Biochemist: A binder at this site has to cover exposed hydrophobic side chains while accommodating the charged ones around them. The target is an Rrf2 family transcriptional regulator from a Candidatus Methanomethylophilaceae archaeon.

Target sequence: MLVSTKGRYALRMMLQLAESNDGPVRIRDVADAQGISAKYLEQIMIVLKGAGFVESIRGPKGGYCLSEPADKITVGSIIRAMEGELSINCVRTNGSSCPHSKGCKTLRLWTMVDDAVCGIIDKITLNDMAEWEGSSKVLMSDSL

Starting 80-residue minibinder: PSPRIRRLLRWLRRGLRFLRFVLRRMRRRGGGGRYYYEYSFSFDDDGDYYYNFDNFSDDELLTMARNIISTNIRRIAAAQ

Folding the sequences together gives this model.
């Protein structure tokens, strides 16, 4: 199960908002800090705003902040907002929506993989990530 | 409903307004006339923060709308 560039950037931007102590964060400051084009980041922010994860603050000192506490926002919810459904239809519907599959053995495999991935991303919150020791560790890229 | 569910329902309604905006744009651009409709939209009820969609394709906007709505629906279901 692959997370696109959009999903990765959304997660980094949301984490930046969760870690900010200086009030609203301007989209230009996120773009500069992350090395992301303003257009691409605007696309991401529109979806995050519409999904209710961020709030826009008006005025010259405005910007974006989280609209819910960081411990109520799961990694999985952010990724799904960017990517749509992560599970294949057969896995999500237990085979009932698959036109060619009855008792499909590969459905069992993909169900196990899907459960493992969702079990991780739906349990980890932005607050959990904000409390991690950052920098030199890449251990969080391991899949289970 | 709980205060969290009431909040999520507000965001679902805002997402549906966005979908309606996208569908309205698609109908106008599909018609015989070449009139450009309003390219901006606000999620906020008072309309003070607007997004401009001049550089977005109809497919990009429809994908955004679907993701917004499905995310809000999932969050409501999870809050049950």
């Amino acid at each position: 199960m692959l997370v696109s560039t959009k999903g990765r950037y959304a997660l980094r931007m949301m984490l930046q908002l969760a870690e900010s102590n200086d009030g609203p964060v301007r989209i230009r400051d996120v773009a500069d800090a992350q090395g992301i084009s303003a257009k691409y980041l605007e696309q991401i922010m529109i979806v995050l705003k519409g999904a209710g994860f961020v709030e826009s603050i008006r005025g010259p000192k405005g910007g974006y902040c989280l609209s819910e506490p960081a411990d109520k926002i799961t990694v999985g919810s952010i990724i799904r907002a960017m990517e749509g459904e992560l599970s294949i239809n057969c896995v999500r519907t237990n085979g009932s929506s698959c036109p060619h599959s009855k008792g499909c053995k590969t459905l069992r495999l993909w169900t196990m993989v899907d459960d493992a991935v969702c079990g991780i991303i739906d349990k980890i919150t932005l607050n959990d990530m904000a409390e991690w020791e950052g920098s030199s560790k890449v251990l969080m890229s391991d899949s289970l | 409903p709980s205060p969290r569910i009431r909040r999520l329902l507000r965001w679902l309604r805002r997402g549906l307004r966005f979908l309606r905006f996208v569908l309205r744009r698609m109908r106008r651009r599909g018609g015989g006339g070449r009139y450009y409709y309003e390219y901006s939209f606000s999620f906020d009820d008072d309309g003070d923060y607007y997004y401009n969609f001049d550089n977005f394709s109809d497919d990009e906007l429809l994908t955004m709308a679907r993701n917004i709505i499905s995310t809000n629906i999932r969050r409501i279901a999870a809050a049950q």

Structural biologist: Every structure and binding effect we discuss is computed, not measured. Each candidate is built on and compared with the reference, the best design so far.

Biochemist: Should F43M+N72F go into affinity maturation?

Structural biologist: No, predicted binding falls sharply. In the reference, binder loop residue F43 rests on target I46, K49 and G50, while N72 in helix 2 hydrogen-bonds to the target's G50 backbone. The candidate has no reliable pose, and I cannot separate losing one ring from adding another.

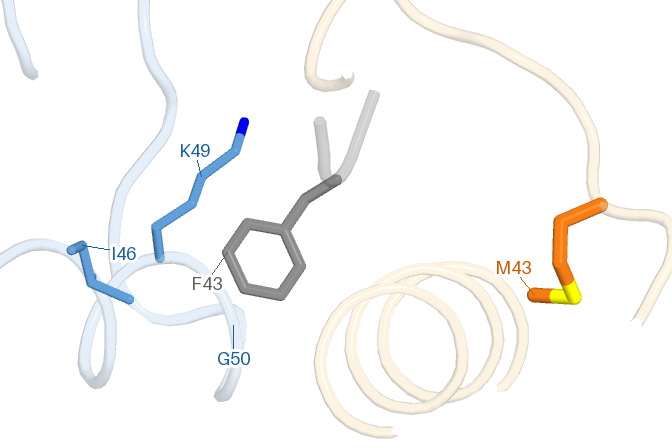
F43M overlaid on the reference pose near target I46, K49 and G50, with the old side chain gray, the new one orange and target residues blue. These views use one predicted model apiece and draw its polar contacts as dashes; only those that persist from model to model count as bonds in the text.

Biochemist: Would dropping E60Q+R74A mean missing a better binder?

Structural biologist: No, modelled binding declines. Both sit in helix 2, where E60 grazes target Q43 and R74 lies against target R80. Removing that pairing of positive charges sounds helpful, but it also removes packing, and the new pose is too uncertain to explain the decline.

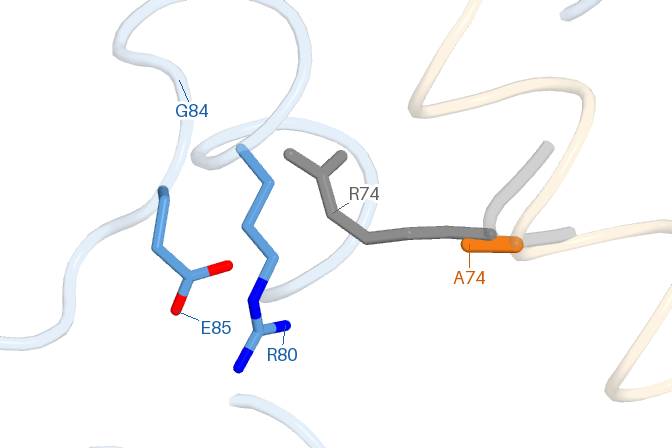
R74A beside target R80, G84 and E85.

Biochemist: Does F53M+I68E tend to improve or spoil binding?

Structural biologist: It is predicted to spoil it badly. The binder's loop F53 covers target I46, and I68 in helix 2 meets target V47 and G50. No dependable pose emerges. Burying a carboxylate there is plausibly costly, though this pair does not isolate it.

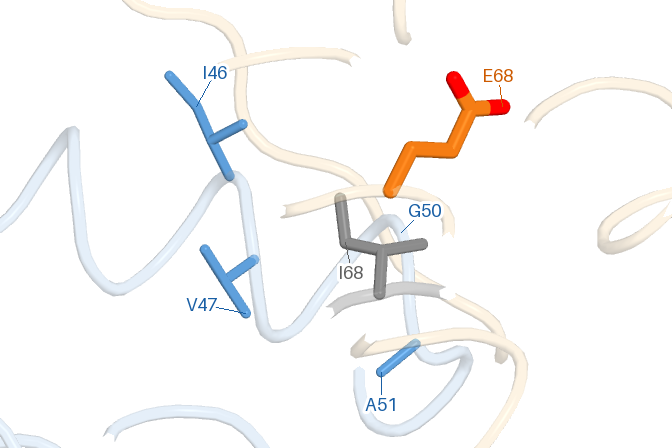
I68E overlaid on the reference pose near target I46, V47, G50 and A51.

Biochemist: With R4E, is binding tightened or loosened?

Structural biologist: Seemingly neither, in the model. This helix 1 position trades a salt bridge with target E68 for a like-charge encounter, suggesting that the bridge contributes little. R4 stays.

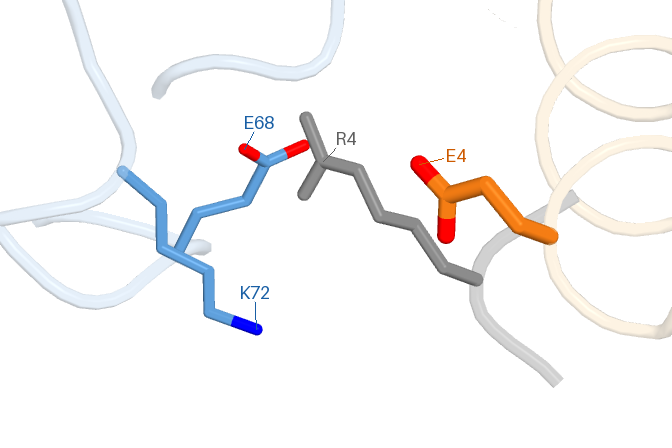
R4E beside target E68 and K72.

Biochemist: Should F43Y+F53L go into the maturation round?

Structural biologist: No, it undermines predicted binding. Both of these binder phenylalanines sit against target I46, and F43 also covers target K49 and G50. Tyrosine's hydroxyl may be unwelcome on that largely nonpolar patch, but the candidate's pose is uncertain, and I cannot pin the decline on either mutation.

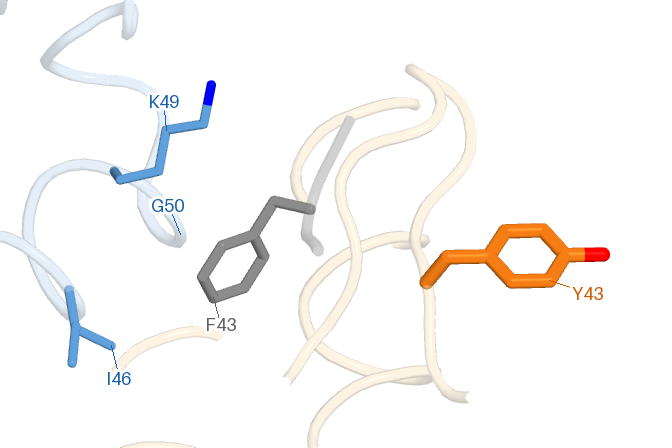
F43Y overlaid on the reference pose near target I46, K49 and G50.

Biochemist: If I leave out Y49Q, do I miss a better binder?

Structural biologist: No, predicted binding hardly moves. The loop tyrosine leans on target S56, whereas glutamine only brushes target Y64. Binder R14 gains a salt bridge to target E55 as binder R7 loses its hydrogen bonds to target S67, perhaps an even trade. The reference stands.

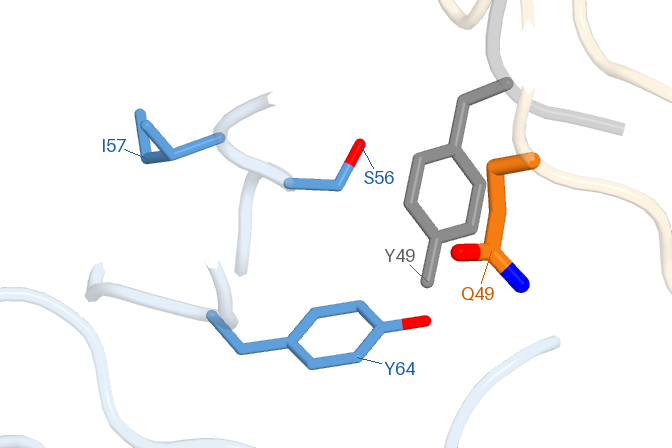
Y49Q beside target S56, I57 and Y64.

Biochemist: Does Y37D+D48S improve or spoil binding?

Structural biologist: It is predicted to improve it, and this candidate becomes the reference. Binder loop residue D48 hardly reaches target R58, but S48 makes a backbone hydrogen bond to it, so serine may let the loop settle closer. Position 37, also in a loop, has no lasting target contact either way, yet could contribute indirectly.

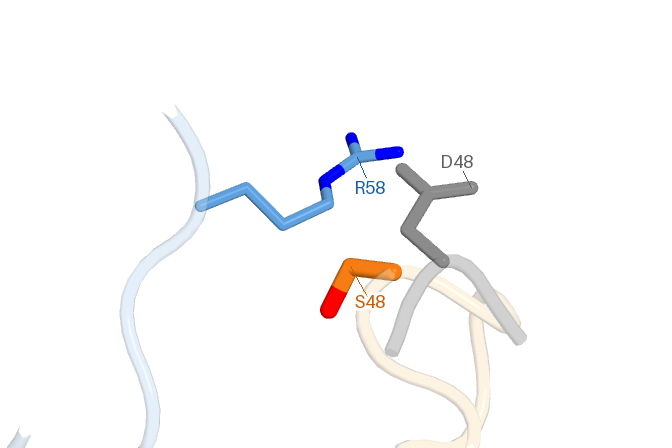
D48S beside target R58.

Biochemist: Could you tell me whether R7P+R74E helps or harms binding?

Structural biologist: It harms predicted binding severely, leaving no trustworthy pose. R7 in helix 1 hydrogen-bonds to target G52 and S67 and pairs with target E68. Proline cannot replace that side chain and tends to break helices, which may outweigh any attraction between binder E74 and target R80.

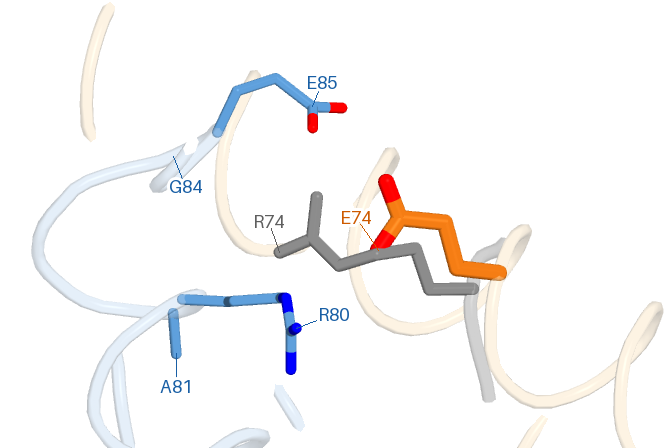
R74E overlaid on the reference pose near target R80, A81, G84 and E85.

Biochemist: Does S48D+Y51F tighten or loosen binding?

Structural biologist: It loosens it, by the look of the prediction. The binder loop loses both the backbone bond from 48 to target R58 and the hydrogen bond from Y51 to target Y64. F51 lies against target E42 and I46 but has no hydroxyl to offer. Either loss could matter.

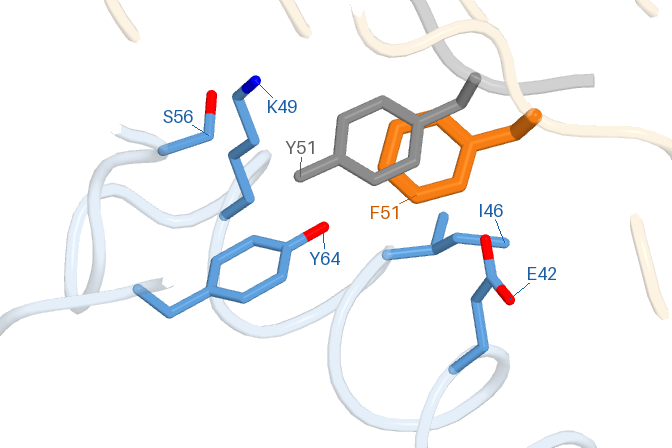
Y51F among target E42, I46, K49, S56 and Y64.

Biochemist: Should D54A+N72L go into the maturation round?

Structural biologist: Yes, it boosts computed binding, and both mutations join the reference. L72 gives up asparagine's hydrogen bond to target G50 but still touches target A51, a small nonpolar surface that may suit leucine. Loop position 54 makes no steady contact before or after, though I cannot exclude its contribution.

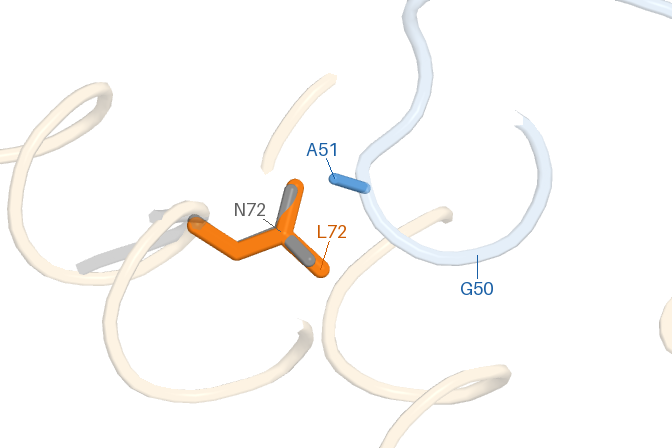
N72L beside target G50 and A51.

Biochemist: Would skipping W11R+Y49D cost me a better binder?

Structural biologist: No, expected binding declines. W11 in helix 1 spreads over target G52, S67 and E68; arginine keeps only G52 and adds a salt bridge to target E55. Binder D49 pairs with target K49, but binder R7 loses its bridge to target E68. The new charge pairs may not repay those losses.

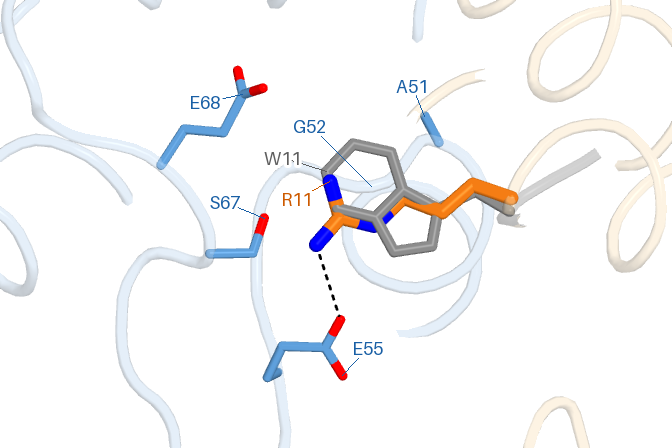
W11R among target A51, G52, E55, S67 and E68.

Biochemist: Does Y49D alone improve or spoil binding?

Structural biologist: Neither, as modelled, so the reference holds. Ring packing on target S56 gives way to a hydrogen bond there and a salt bridge with target K49. That points to W11R as the liability in the previous pair, at least in this background.

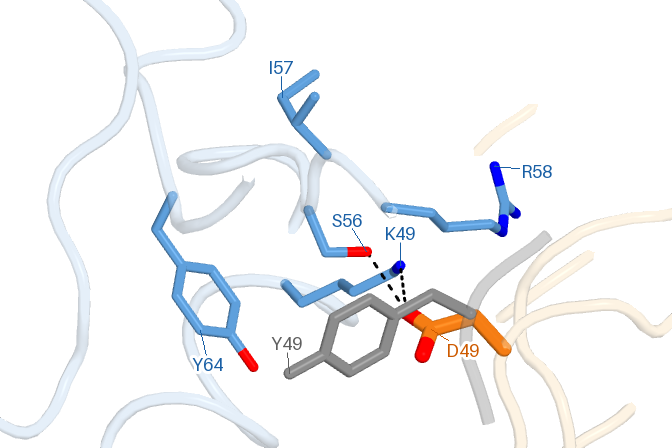
Y49D among target K49, S56, I57, R58 and Y64.

Biochemist: With R4D+R74Q, is binding tighter or looser?

Structural biologist: It is predicted to be much the same, and neither mutation is kept. Binder D4 loses the bridge to target E68, and binder Q74 only skims target R80. Neither arginine appears essential.

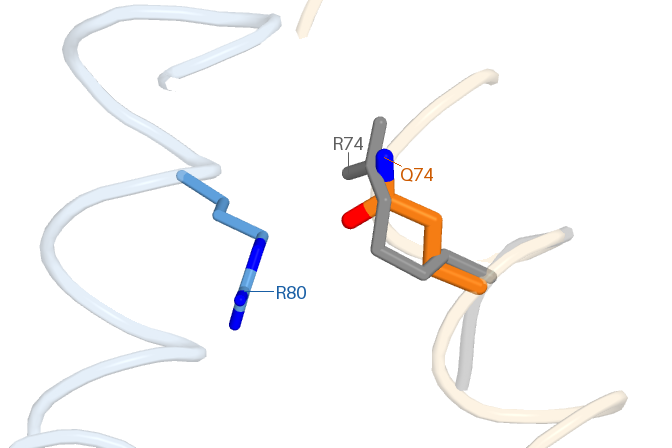
R74Q beside target R80.

Biochemist: Should the binder's F53M go forward by itself?

Structural biologist: Yes, predicted binding improves, making this the reference. Both side chains rest on target I46, so the contacts don't explain the gain; flexible methionine may simply fit better. It also casts suspicion on I68E in the earlier pair.

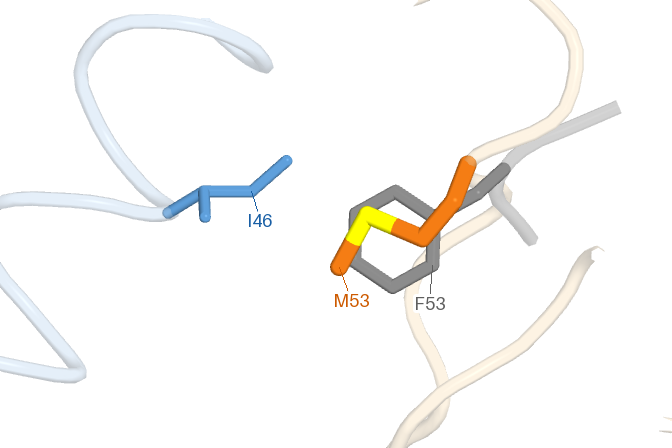
Binder F53M beside target I46.

Biochemist: With M53 in place, would omitting W11R+Y49D mean missing an improvement?

Structural biologist: No, modelled binding is about level, so the reference stays. R11 again trades packing for a bridge to target E55, while D49 makes only glancing contacts. Binder D44 and S48 gain hydrogen bonds to target S56, which may cushion the loss of tryptophan this time.

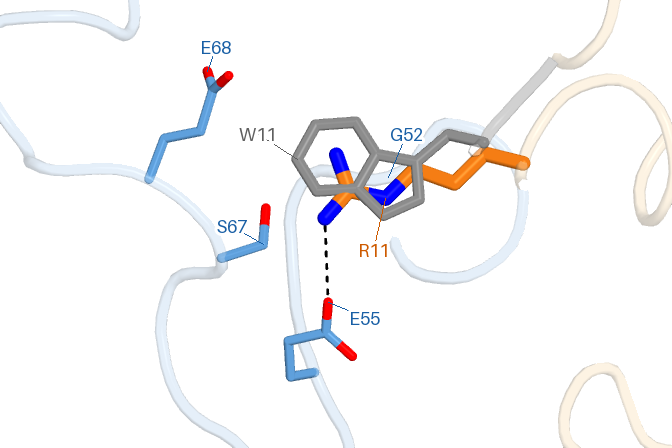
W11R near target G52, E55, S67 and E68.

Biochemist: Does Y49D+M53L tend to help or hurt?

Structural biologist: It helps predicted binding, and both mutations enter the reference. D49 swaps packing on target S56 for a salt bridge to target K49. L53 has less contact with target I46 than methionine does, but binder F18 now reaches that residue, and binder W11 hydrogen-bonds to target E55. The benefit may come from this wider rearrangement.

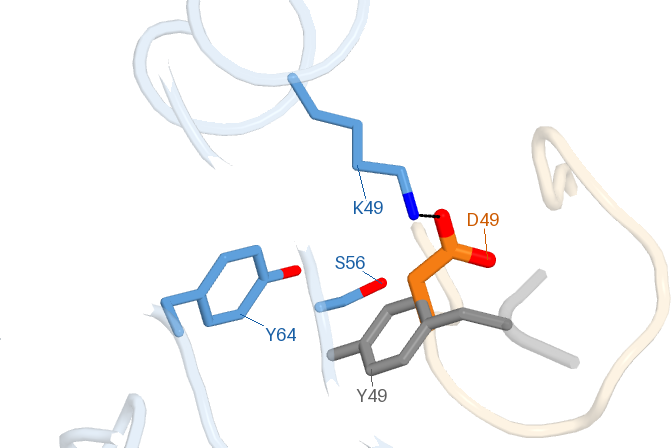
Y49D beside target K49, S56 and Y64.

Biochemist: Is binding tightened or loosened by F43H?

Structural biologist: Loosened, according to the model. Phenylalanine covers target I46, K49 and G50, whereas the more polar histidine holds no steady contact. Binder F41 takes over part of that surface, but salt bridges to target K49 and E55 disappear. The patch seems to prefer a nonpolar ring.

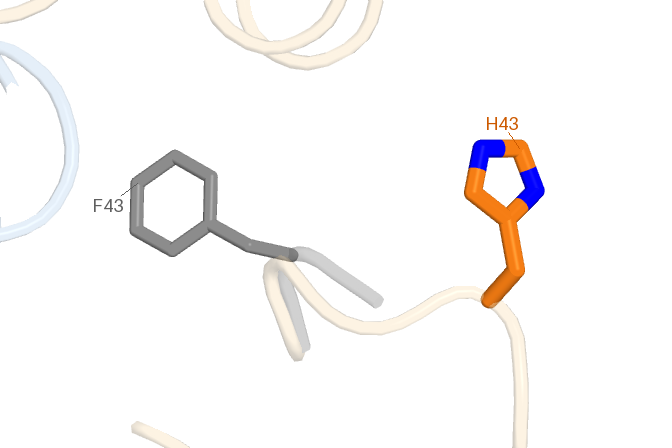
F43H with the old binder overlaid on the new pose and no target residue close enough to draw.

Biochemist: Does F56L belong in the maturation round?

Structural biologist: No, it undermines computed binding. The loop phenylalanine spans target K39, E42 and Q43, while leucine reaches only Q43, and binder N55 loses its backbone hydrogen bond to target K39. The ring's breadth probably matters as well as its hydrophobicity.

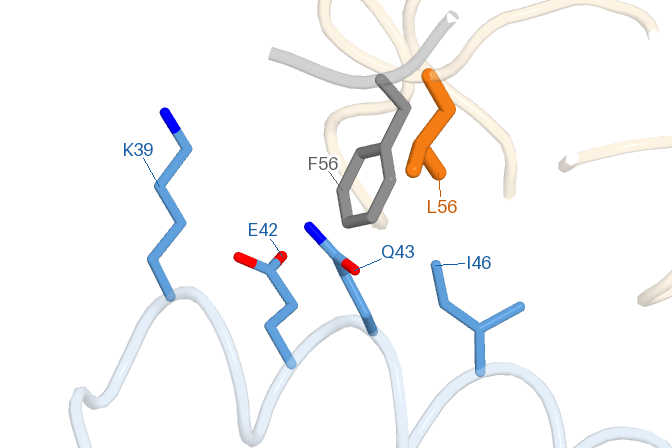
F56L beside target K39, E42, Q43 and I46.

Biochemist: Would I miss a better binder by setting aside R4F+Y51F?

Structural biologist: No, predicted binding is about the same. F4 replaces the salt bridge to target E68 with packing. F51 loses the hydrogen bond to target Y64 but adds contact with target E42 and K49, possibly compensating. Neither mutation is carried forward.

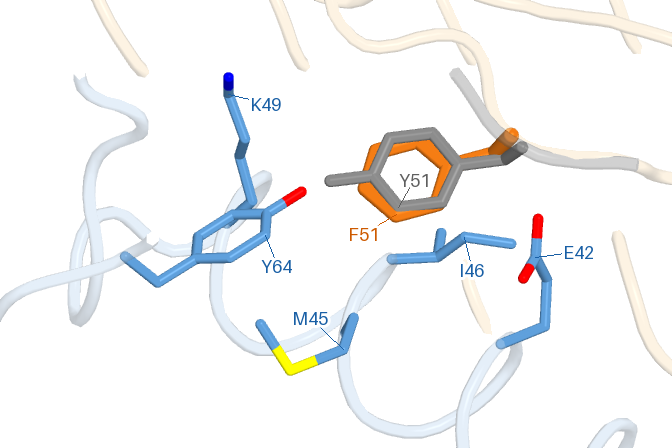
Y51F among target E42, M45, I46, K49 and Y64.

Biochemist: Which design comes out best overall?

Structural biologist: The one carrying Y37D+D48S+Y49D+F53L+D54A+N72L. It is predicted to bind far better than the start, with a confidently modelled interface.

Final sequence: PSPRIRRLLRWLRRGLRFLRFVLRRMRRRGGGGRYYDEYSFSFDDDGSDYYNLANFSDDELLTMARNIISTLIRRIAAAQ

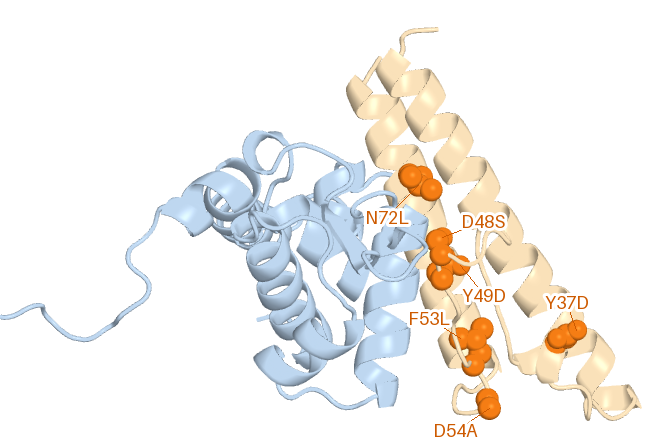
The final complex, with the target pale blue, the binder pale orange and side chains that differ from the start as orange spheres.

Biochemist: So what does this target want from a binder?

Structural biologist: The predictions favor nonpolar cover for the target helix around I46, V47, G50 and A51. Binder F43 and F56 have the clearest support, since a single replacement of either weakens modelled binding. M64, I68, T71 and L72 extend that cover from helix 2, and the best designs carry methionine or leucine at binder position 53.

Around this core, the favored design has S48 near target R58, acidic D44 and D49 facing target K49, and arginines facing target E55 and E68. W11 and Y51 are the safer choices, although their replacement is tolerated in some combinations, and binder positions 4 and 74 allow some variety. The predictions argue against polar rings at 43, a smaller side chain at 56 and, less directly, charge at 68 or proline in helix 1. They also caution against assuming that an extra salt bridge will more than repay lost packing.